# Mutating a minibinder against a Paenibacillus JAB domain protein

The target is a JAB domain-containing protein from Paenibacillus sp. NEAU-GSW1, or possibly one domain of it.

Target sequence: MRCRMDRISQRSIYITQEARNRLIGVCKEALPAEACGILTCNLAKHINSANKPVVDGIRAIVNNHPNARRSFSFDPADWTAAFFEAQKNRQQIVGFFHSHPSANAAPSLQDELGFVSGDETFSYWIVSFEKGNSPSIQPYVRVRDSFYPLSLVLA

Starting binder: NSMKKMLKAMLKVLKKQMKESAKKIKKLKKNATSEEAKEDLKERIRYYKSLVKGSKYIKRLLKKQ

The two are predicted to dock like this:
């Protein structure tokens, strides 16, 4: 009998090539600061054959944290604007991202403060430039206060 | 409704950030003697004020629900 944690760690999450390229681009543009923002799925376009949501939209949000090289915080005005833009454009918010300009793609204690805990319907993606300008991208699901890695698949 | 749920989630995150920011401001006020520390304190106060403004706006949006 598999426990819930094993099923969570084996879950796949999907992104289009274009959205992946945009995610990398917005994160590179923010360097040496952390980038952050939301990941969306167009409700009119369910892309993979398993009828699973595919991330096809990236919306960067202003990082207003006073230590932006090592931390992120969604600027409240920009976050609310992004939320209403997604509503207007019939886009579902399916996840959140931020970048690590120097650290690996593992979540930090400070990352726990930036996101609402315990909701498996959202994914939390970290884009790490630890190994230079070819970043790694690691999505997670958060169960209570713990992050569990997901498999990222190009759709 | 999902709009109300997301607004409440945003507010919850802002409240956590306000608590942590207030702690850092309190510590910096005790120890800010250099010009660099005083400038850091100013930036942290500006950040705290933006969180307060954001939380008030989201509370207003929730009242319209």
């Amino acid at each position: 009998m598999r426990c819930r944690m094993d099923r969570i760690s084996q879950r796949s999450i999907y992104i289009t090539q274009e959205a992946r390229n945009r995610l990398i681009g917005v994160c590179k543009e923010a360097l040496p600061a952390e980038a952050c923002g939301i990941l969306t799925c167009n409700l009119a376009k369910h892309i993979n054959s398993a009828n699973k949501p595919v991330v096809d939209g990236i919306r960067a949000i202003v990082n207003n944290h006073p230590n932006a090289r090592r931390s992120f915080s969604f600027d409240p005005a920009d976050w609310t604007a992004a939320f209403f833009e997604a509503q207007k454009n019939r886009q579902q918010i399916v996840g959140f991202f931020h970048s690590h300009p120097s650290a690996n793609a593992a979540p930090s204690l400070q990352d726990e403060l930036g996101f609402v805990s315990g909701d498996e319907t959202f994914s939390y993606w970290i884009v790490s430039f630890e190994k230079g300008n070819s970043p790694s991208i690691q999505p997670y699901v958060r169960v209570r206060d713990s992050f569990y890695p997901l498999s990222l698949v190009l759709a | 409704n999902s709009m109300k749920k997301m607004l409440k989630a945003m507010l919850k995150v802002l409240k956590k950030q306000m608590k942590e920011s207030a702690k850092k401001i309190k510590k910096l006020k005790k120890n800010a003697t250099s010009e660099e520390a005083k400038e850091d304190l100013k930036e942290r106060i500006r950040y705290y004020k933006s969180l307060v403004k954001g939380s008030k706006y989201i509370k207003r949006l929730l009242k319209k629900q």

The site combines a hydrophobic patch around target W79, F83, F84, V116 and F122 with more polar loops carrying target N64, H65, P66, S73 and D75. The 65-residue binder sets M3, M6, M10 and V13 of its first helix on the patch, while its second helix rests Y47 against the loops.

All structures and outcomes here are computed rather than measured, so they may be mistaken. Each trial starts from the running best and is compared with it.

## Trial 1: A9S

A9S comes out far behind in the prediction. Alanine and serine both just graze target V116 from the first helix, so the contacts don't explain the drop. Serine's lower helix propensity may contribute.

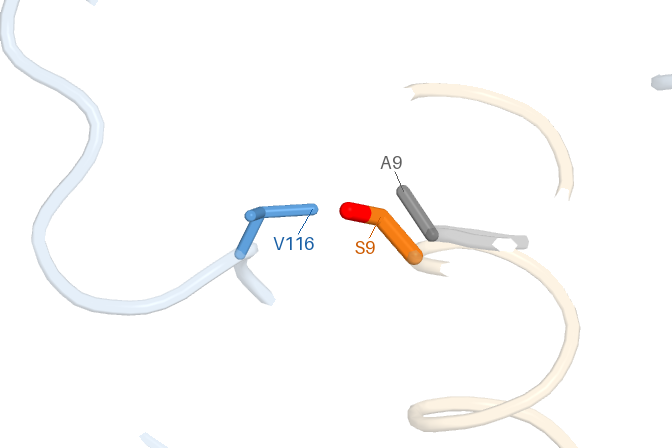
A9S beside target V116, with the old side chain gray, the new one orange and the target blue. Here and below, any dashes link polar atoms that lie close in one sampled model; only those that persist from model to model count as bonds in the text.

## Trial 2: A9F

A9F is predicted to be beneficial and becomes the running best. Where alanine hardly reaches the surface, phenylalanine nestles against target W79, F96, V116 and F122. Filling this largely aromatic hollow probably outweighs binder M10's lost contact with target F83.

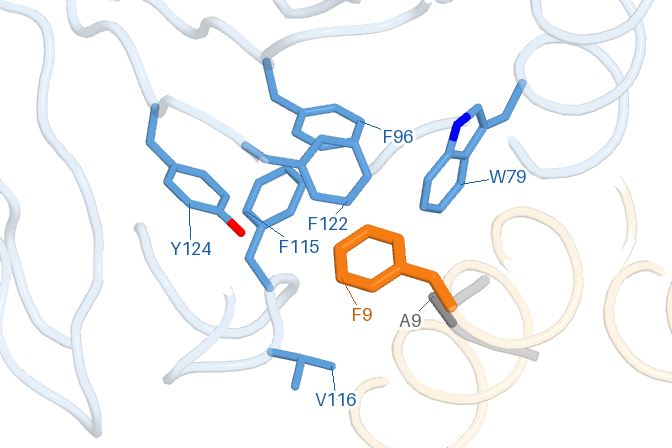
A9F among target W79, F96, F115, V116, F122 and Y124.

## Trial 3: E20D, E43D, Y57W and L61N

Together, E20D, E43D, Y57W and L61N are predicted to be strongly deleterious. Positions 20 and 43 make little or no contact either way. W57 keeps target T80 and adds target F84, while N61 gives up most of leucine's packing on that ring. Lost packing or poorer helix formers could be responsible, but no mutation is isolated.

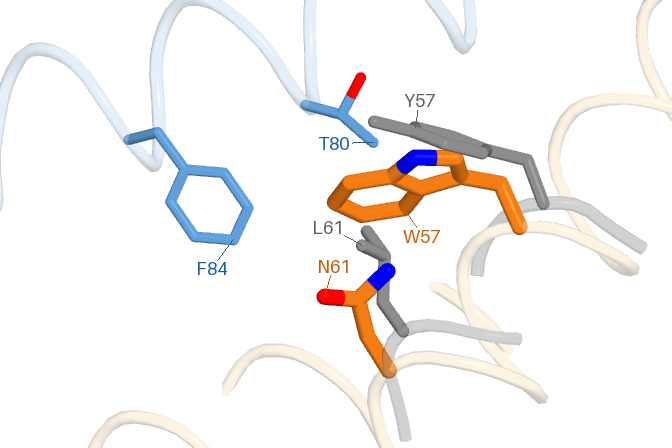
Y57W and L61N with target T80 and F84.

## Trial 4: M10H

M10H falls far behind in the prediction. Methionine lies across target W79 and T80, whereas histidine meets target P76 and W79. A rigid, polar ring may suit this greasy spot less well than a flexible, nonpolar chain.

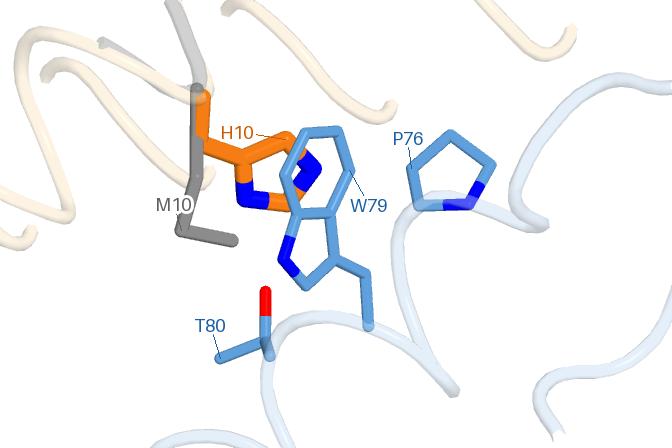
M10H beside target P76, W79 and T80.

## Trial 5: Y47W and S50N

Y47W with S50N comes out ahead in the prediction, and both are carried forward. Like tyrosine, tryptophan covers target N64, H65, P66 and S73 and hydrogen-bonds to that serine. Binder S50 only brushes target N64 and P76, but the longer asparagine forms a hydrogen bond to target D75. That bond is a plausible source of the gain, though the larger ring may also help.

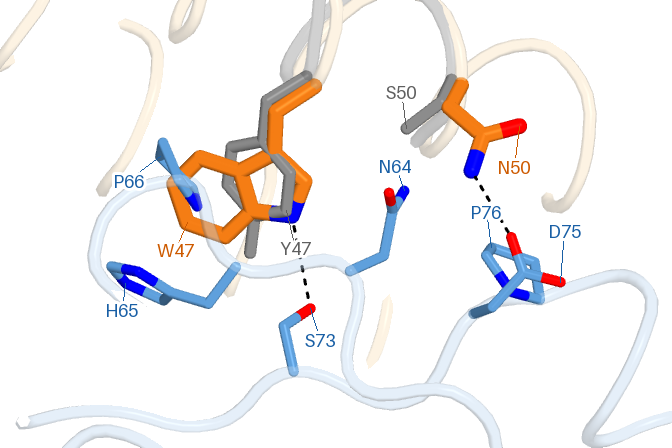
Y47W and S50N with target N64, H65, P66, S73, D75 and P76.

## Trial 6: L7N, F9D, E20V and E43Y

Combining L7N, F9D, E20V and E43Y is predicted to be highly deleterious. The variant cannot be placed reliably on the target, so its contacts are unknown. Beforehand, binder L7 leans on target F83 and binder F9 fills the hollow, while the two glutamates contribute little contact. Making two hydrophobic positions polar at once may be too much.

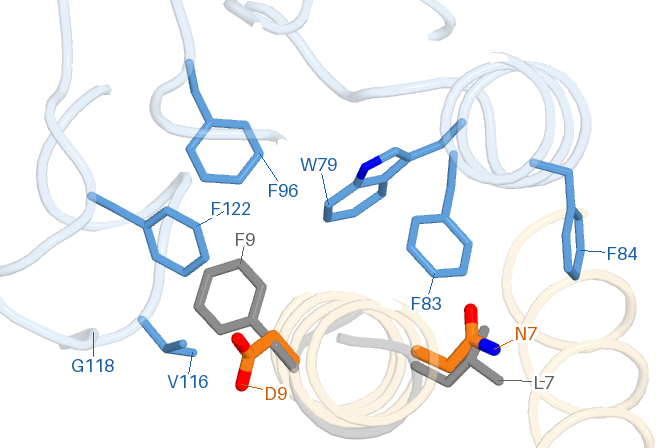
F9D and L7N laid onto the earlier design's pose, near target W79, F83, F96, V116 and F122.

## Trial 7: E20P and E43R

E20P plus E43R is predicted to be neutral, and neither is kept. Arginine turns a glancing touch on target P66 into packing and a hydrogen bond to its backbone. Position 20 stays off the interface, where a helix-disrupting proline could be cancelling a benefit.

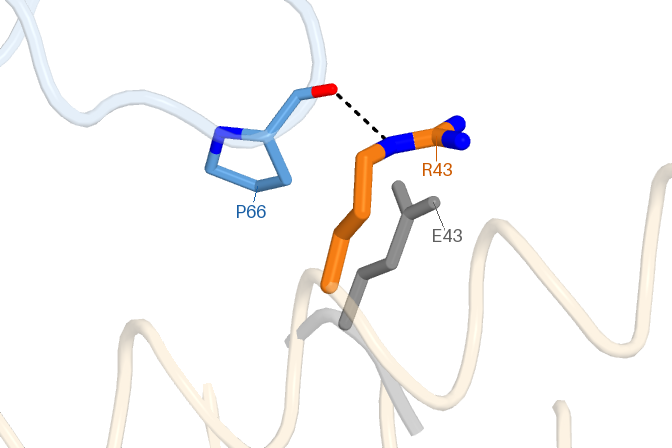
E43R next to target P66.

## Trial 8: E20H and E43V

With E20H and E43V, the design comes out level in the prediction. Histidine now just reaches target L113, and valine sits against target P66 more fully than glutamate does. Again, added contact at this edge does not displace the running best.

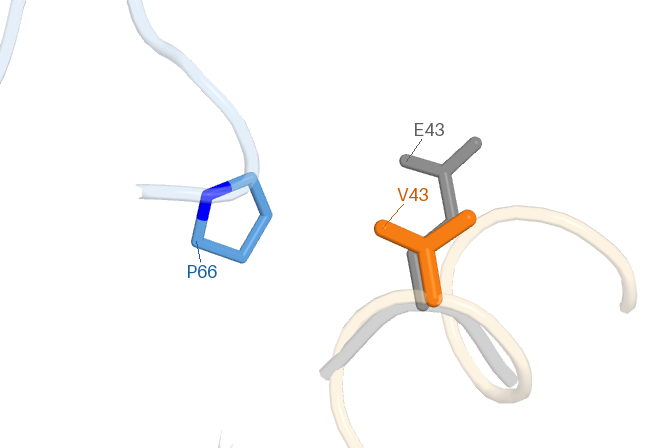
E43V next to target P66.

## Trial 9: M3K, S21A, R44N and Y57H

M3K, S21A, R44N and Y57H come out ahead in the prediction, and all four join the running best. K3 retains target F83 but lets go of target F84. N44 rests on target P66 as arginine does, H57 mostly withdraws from target T80, and position 21 remains outside the interface.

Elsewhere, binder M6 gains target W79 and F96, and binder L14 gains target W79. The first helix may be seating better, perhaps helped by helix-friendly alanine, but the credit belongs to the group.

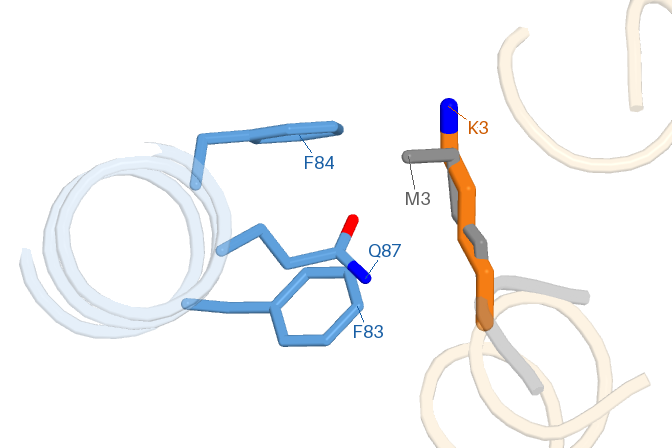
M3K with target F83, F84 and Q87.

## Trial 10: M6L, F9Y, M10L and L14A

The set M6L, F9Y, M10L and L14A is predicted to be deleterious. Every position sheds something: L6 loses target F96, Y9 loses target W79 and F122, L10 loses target T80, and A14 no longer reaches target P76 or W79. Binder V13 also leaves target W79. Thinner hydrophobic packing is the likely cost.

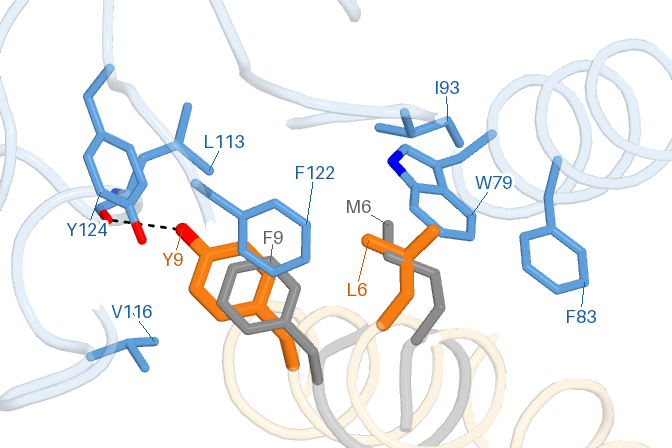
M6L and F9Y among target W79, F83, I93, V116 and F122.

## Trial 11: F9D and L51E

F9D paired with L51E is predicted to be neutral, so the running best stands. Aspartate abandons the aromatic hollow and lies against target V116 and S117. Glutamate replaces leucine's faint contacts with a hydrogen bond to target N64, and binder L7 and I58 pick up target W79. These gains may offset the missing ring, which is evidently dispensable in some settings.

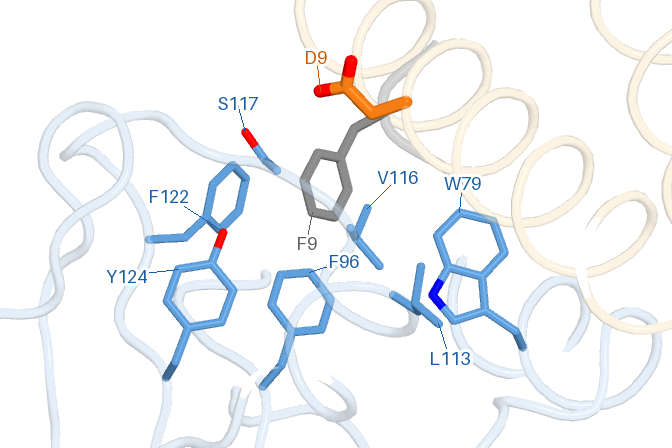
F9D with target W79, F96, V116, S117 and F122.

## Trial 12: R46H

R46H leaves the prediction essentially unchanged and is not adopted. Neither side chain makes lasting contact with the target, which probably explains the tolerance, although binder F9 loses its packing on target V116.

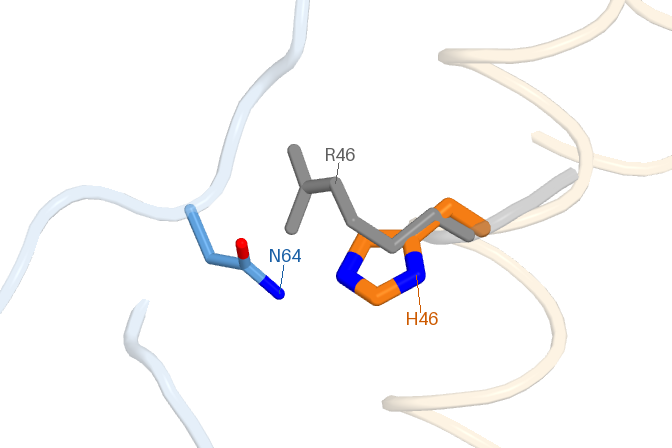
R46H shown with target N64.

## Trial 13: W47Y

The reversion W47Y is predicted to be neutral, and tryptophan stays. Both rings cover the same loop residues and hydrogen-bond to target S73, though some first-helix contacts shift. This hints that S50N matters more in trial 5, with the caveat that the background has since changed.

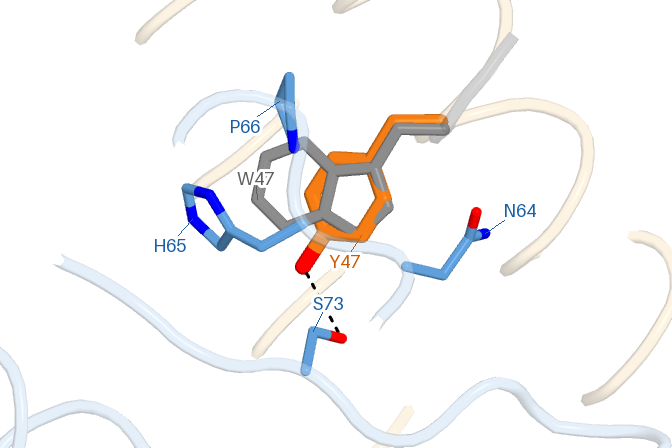
W47Y against target N64, H65, P66 and S73.

## Trial 14: K3V and K16S

K3V and K16S together draw level in the prediction and are left out. Valine adds target F84 to lysine's contact with target F83, while serine gives up target F115 and only skims target L113 and V116. Either both positions are tolerant or the effects cancel.

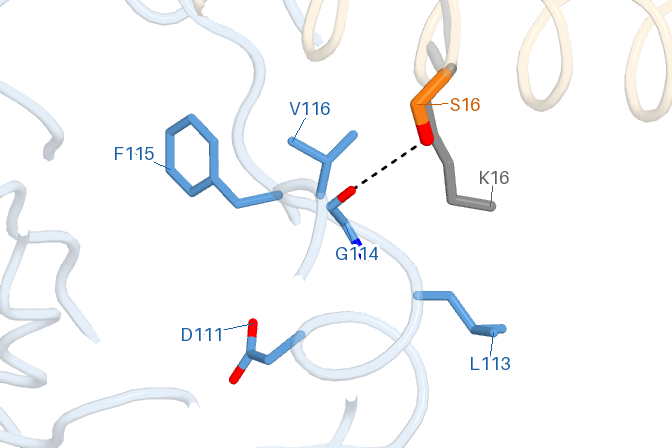
K16S near target D111, L113, G114, F115 and V116.

## Trial 15: M10L

On its own, M10L comes out behind in the prediction. Leucine holds target W79 but loses target T80. Binder M6 also slips off target F96, and binder L14 off target W79. Hydrophobicity alone seems insufficient here, and leucine's shorter, branched shape may fit less well.

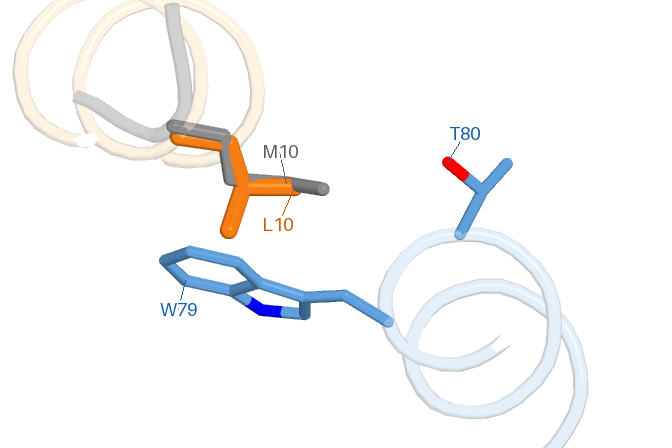
M10L beside target W79 and T80.

## Trial 16: F9N and M10F

F9N with M10F is predicted to be neutral and is not carried forward. Asparagine keeps only target V116 from the hollow, while the new phenylalanine trades target T80 for target F74 and P76, still touching target W79. A large nonpolar ring at position 10 may compensate for the one removed next door.

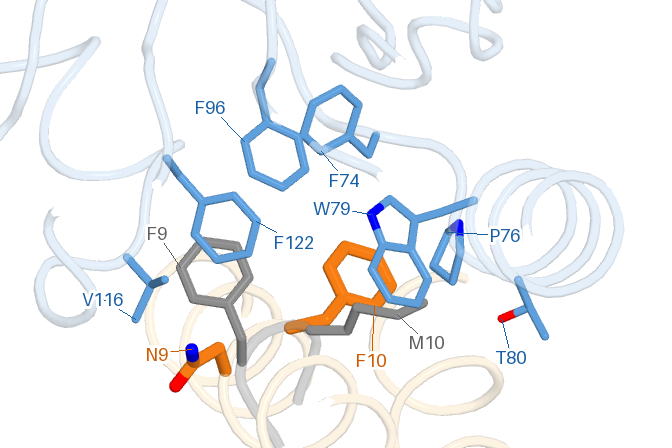
F9N and M10F among target F74, P76, W79, T80, F96, V116 and F122.

## Trial 17: L51R

L51R is predicted to be deleterious. Leucine only grazes target S73 and P76, whereas arginine presses on that proline and hydrogen-bonds to target N64 and the backbone of target F74. However, binder M6, M10 and L14 lose target F96, T80 and W79, respectively. The new polar bonds may come at the expense of more valuable packing.

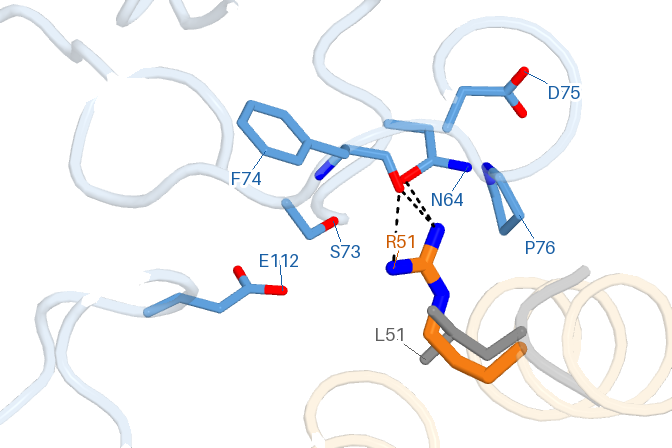
L51R with target N64, S73, F74, D75, P76 and E112.

## Trial 18: L14K and K16I

L14K and K16I land far behind in the prediction. Lysine surrenders leucine's hold on target P76 and W79, merely brushing target F74, and position 16 moves from target F115 to V116. Binder F9 and V13 also lose target W79. A charge at the hydrophobic position 14 is the likelier culprit, though it is not tested alone.

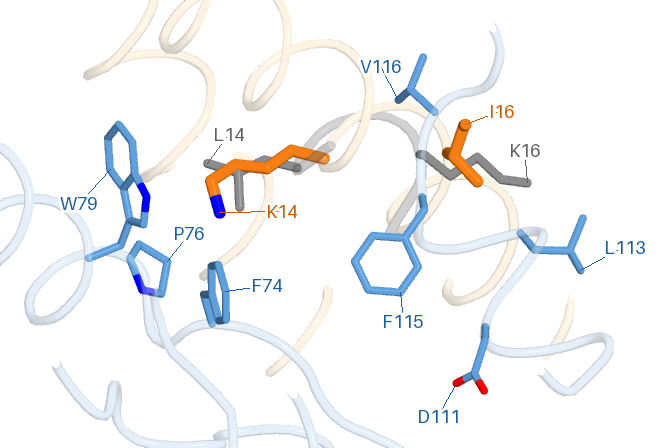
L14K and K16I near target F74, P76, W79, F115 and V116.

## The final design

The overall best is the design from trial 9, far ahead of the start in the prediction and with a confidently modelled interface. It carries M3K, A9F, S21A, R44N, Y47W, S50N and Y57H.

Final sequence: NSKKKMLKFMLKVLKKQMKEAAKKIKKLKKNATSEEAKEDLKENIRWYKNLVKGSKHIKRLLKKQ

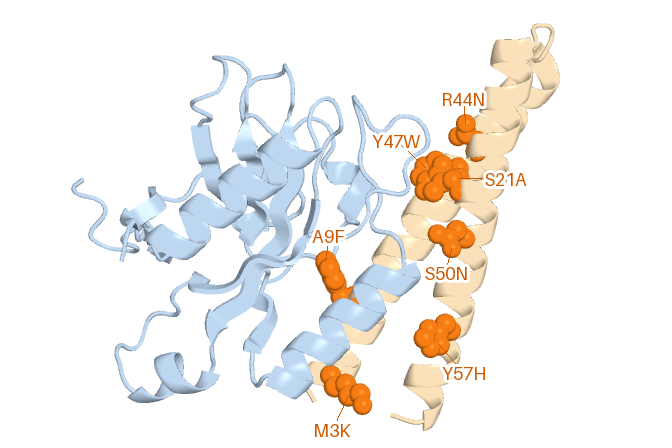
The final complex, with the target pale blue, the binder pale orange and side chains that differ from the start as orange spheres.

## What this target wants from a binder

The predictions favor a hydrophobic helix face built around target W79, supplied by binder positions 6, 9, 10, 13 and 14. Methionine at 6 reaches across the patch, and valine at 13 and leucine at 14 add nonpolar cover. Phenylalanine beats alanine at 9, where polar replacements break even only alongside another mutation. At 10, methionine is preferred to leucine and strongly preferred to histidine.

At the loops, they favor an aromatic hydrogen-bond donor at binder position 47, either tryptophan or tyrosine, and probably an asparagine at 50 to reach target D75. Binder positions 3, 43 and 46 look more permissive.

The changes to avoid, as modelled, are serine in place of alanine at 9, combinations that shrink or charge position 14 or make several hydrophobic positions polar, and extra hydrogen bonds that cost the first helix its packing around target W79.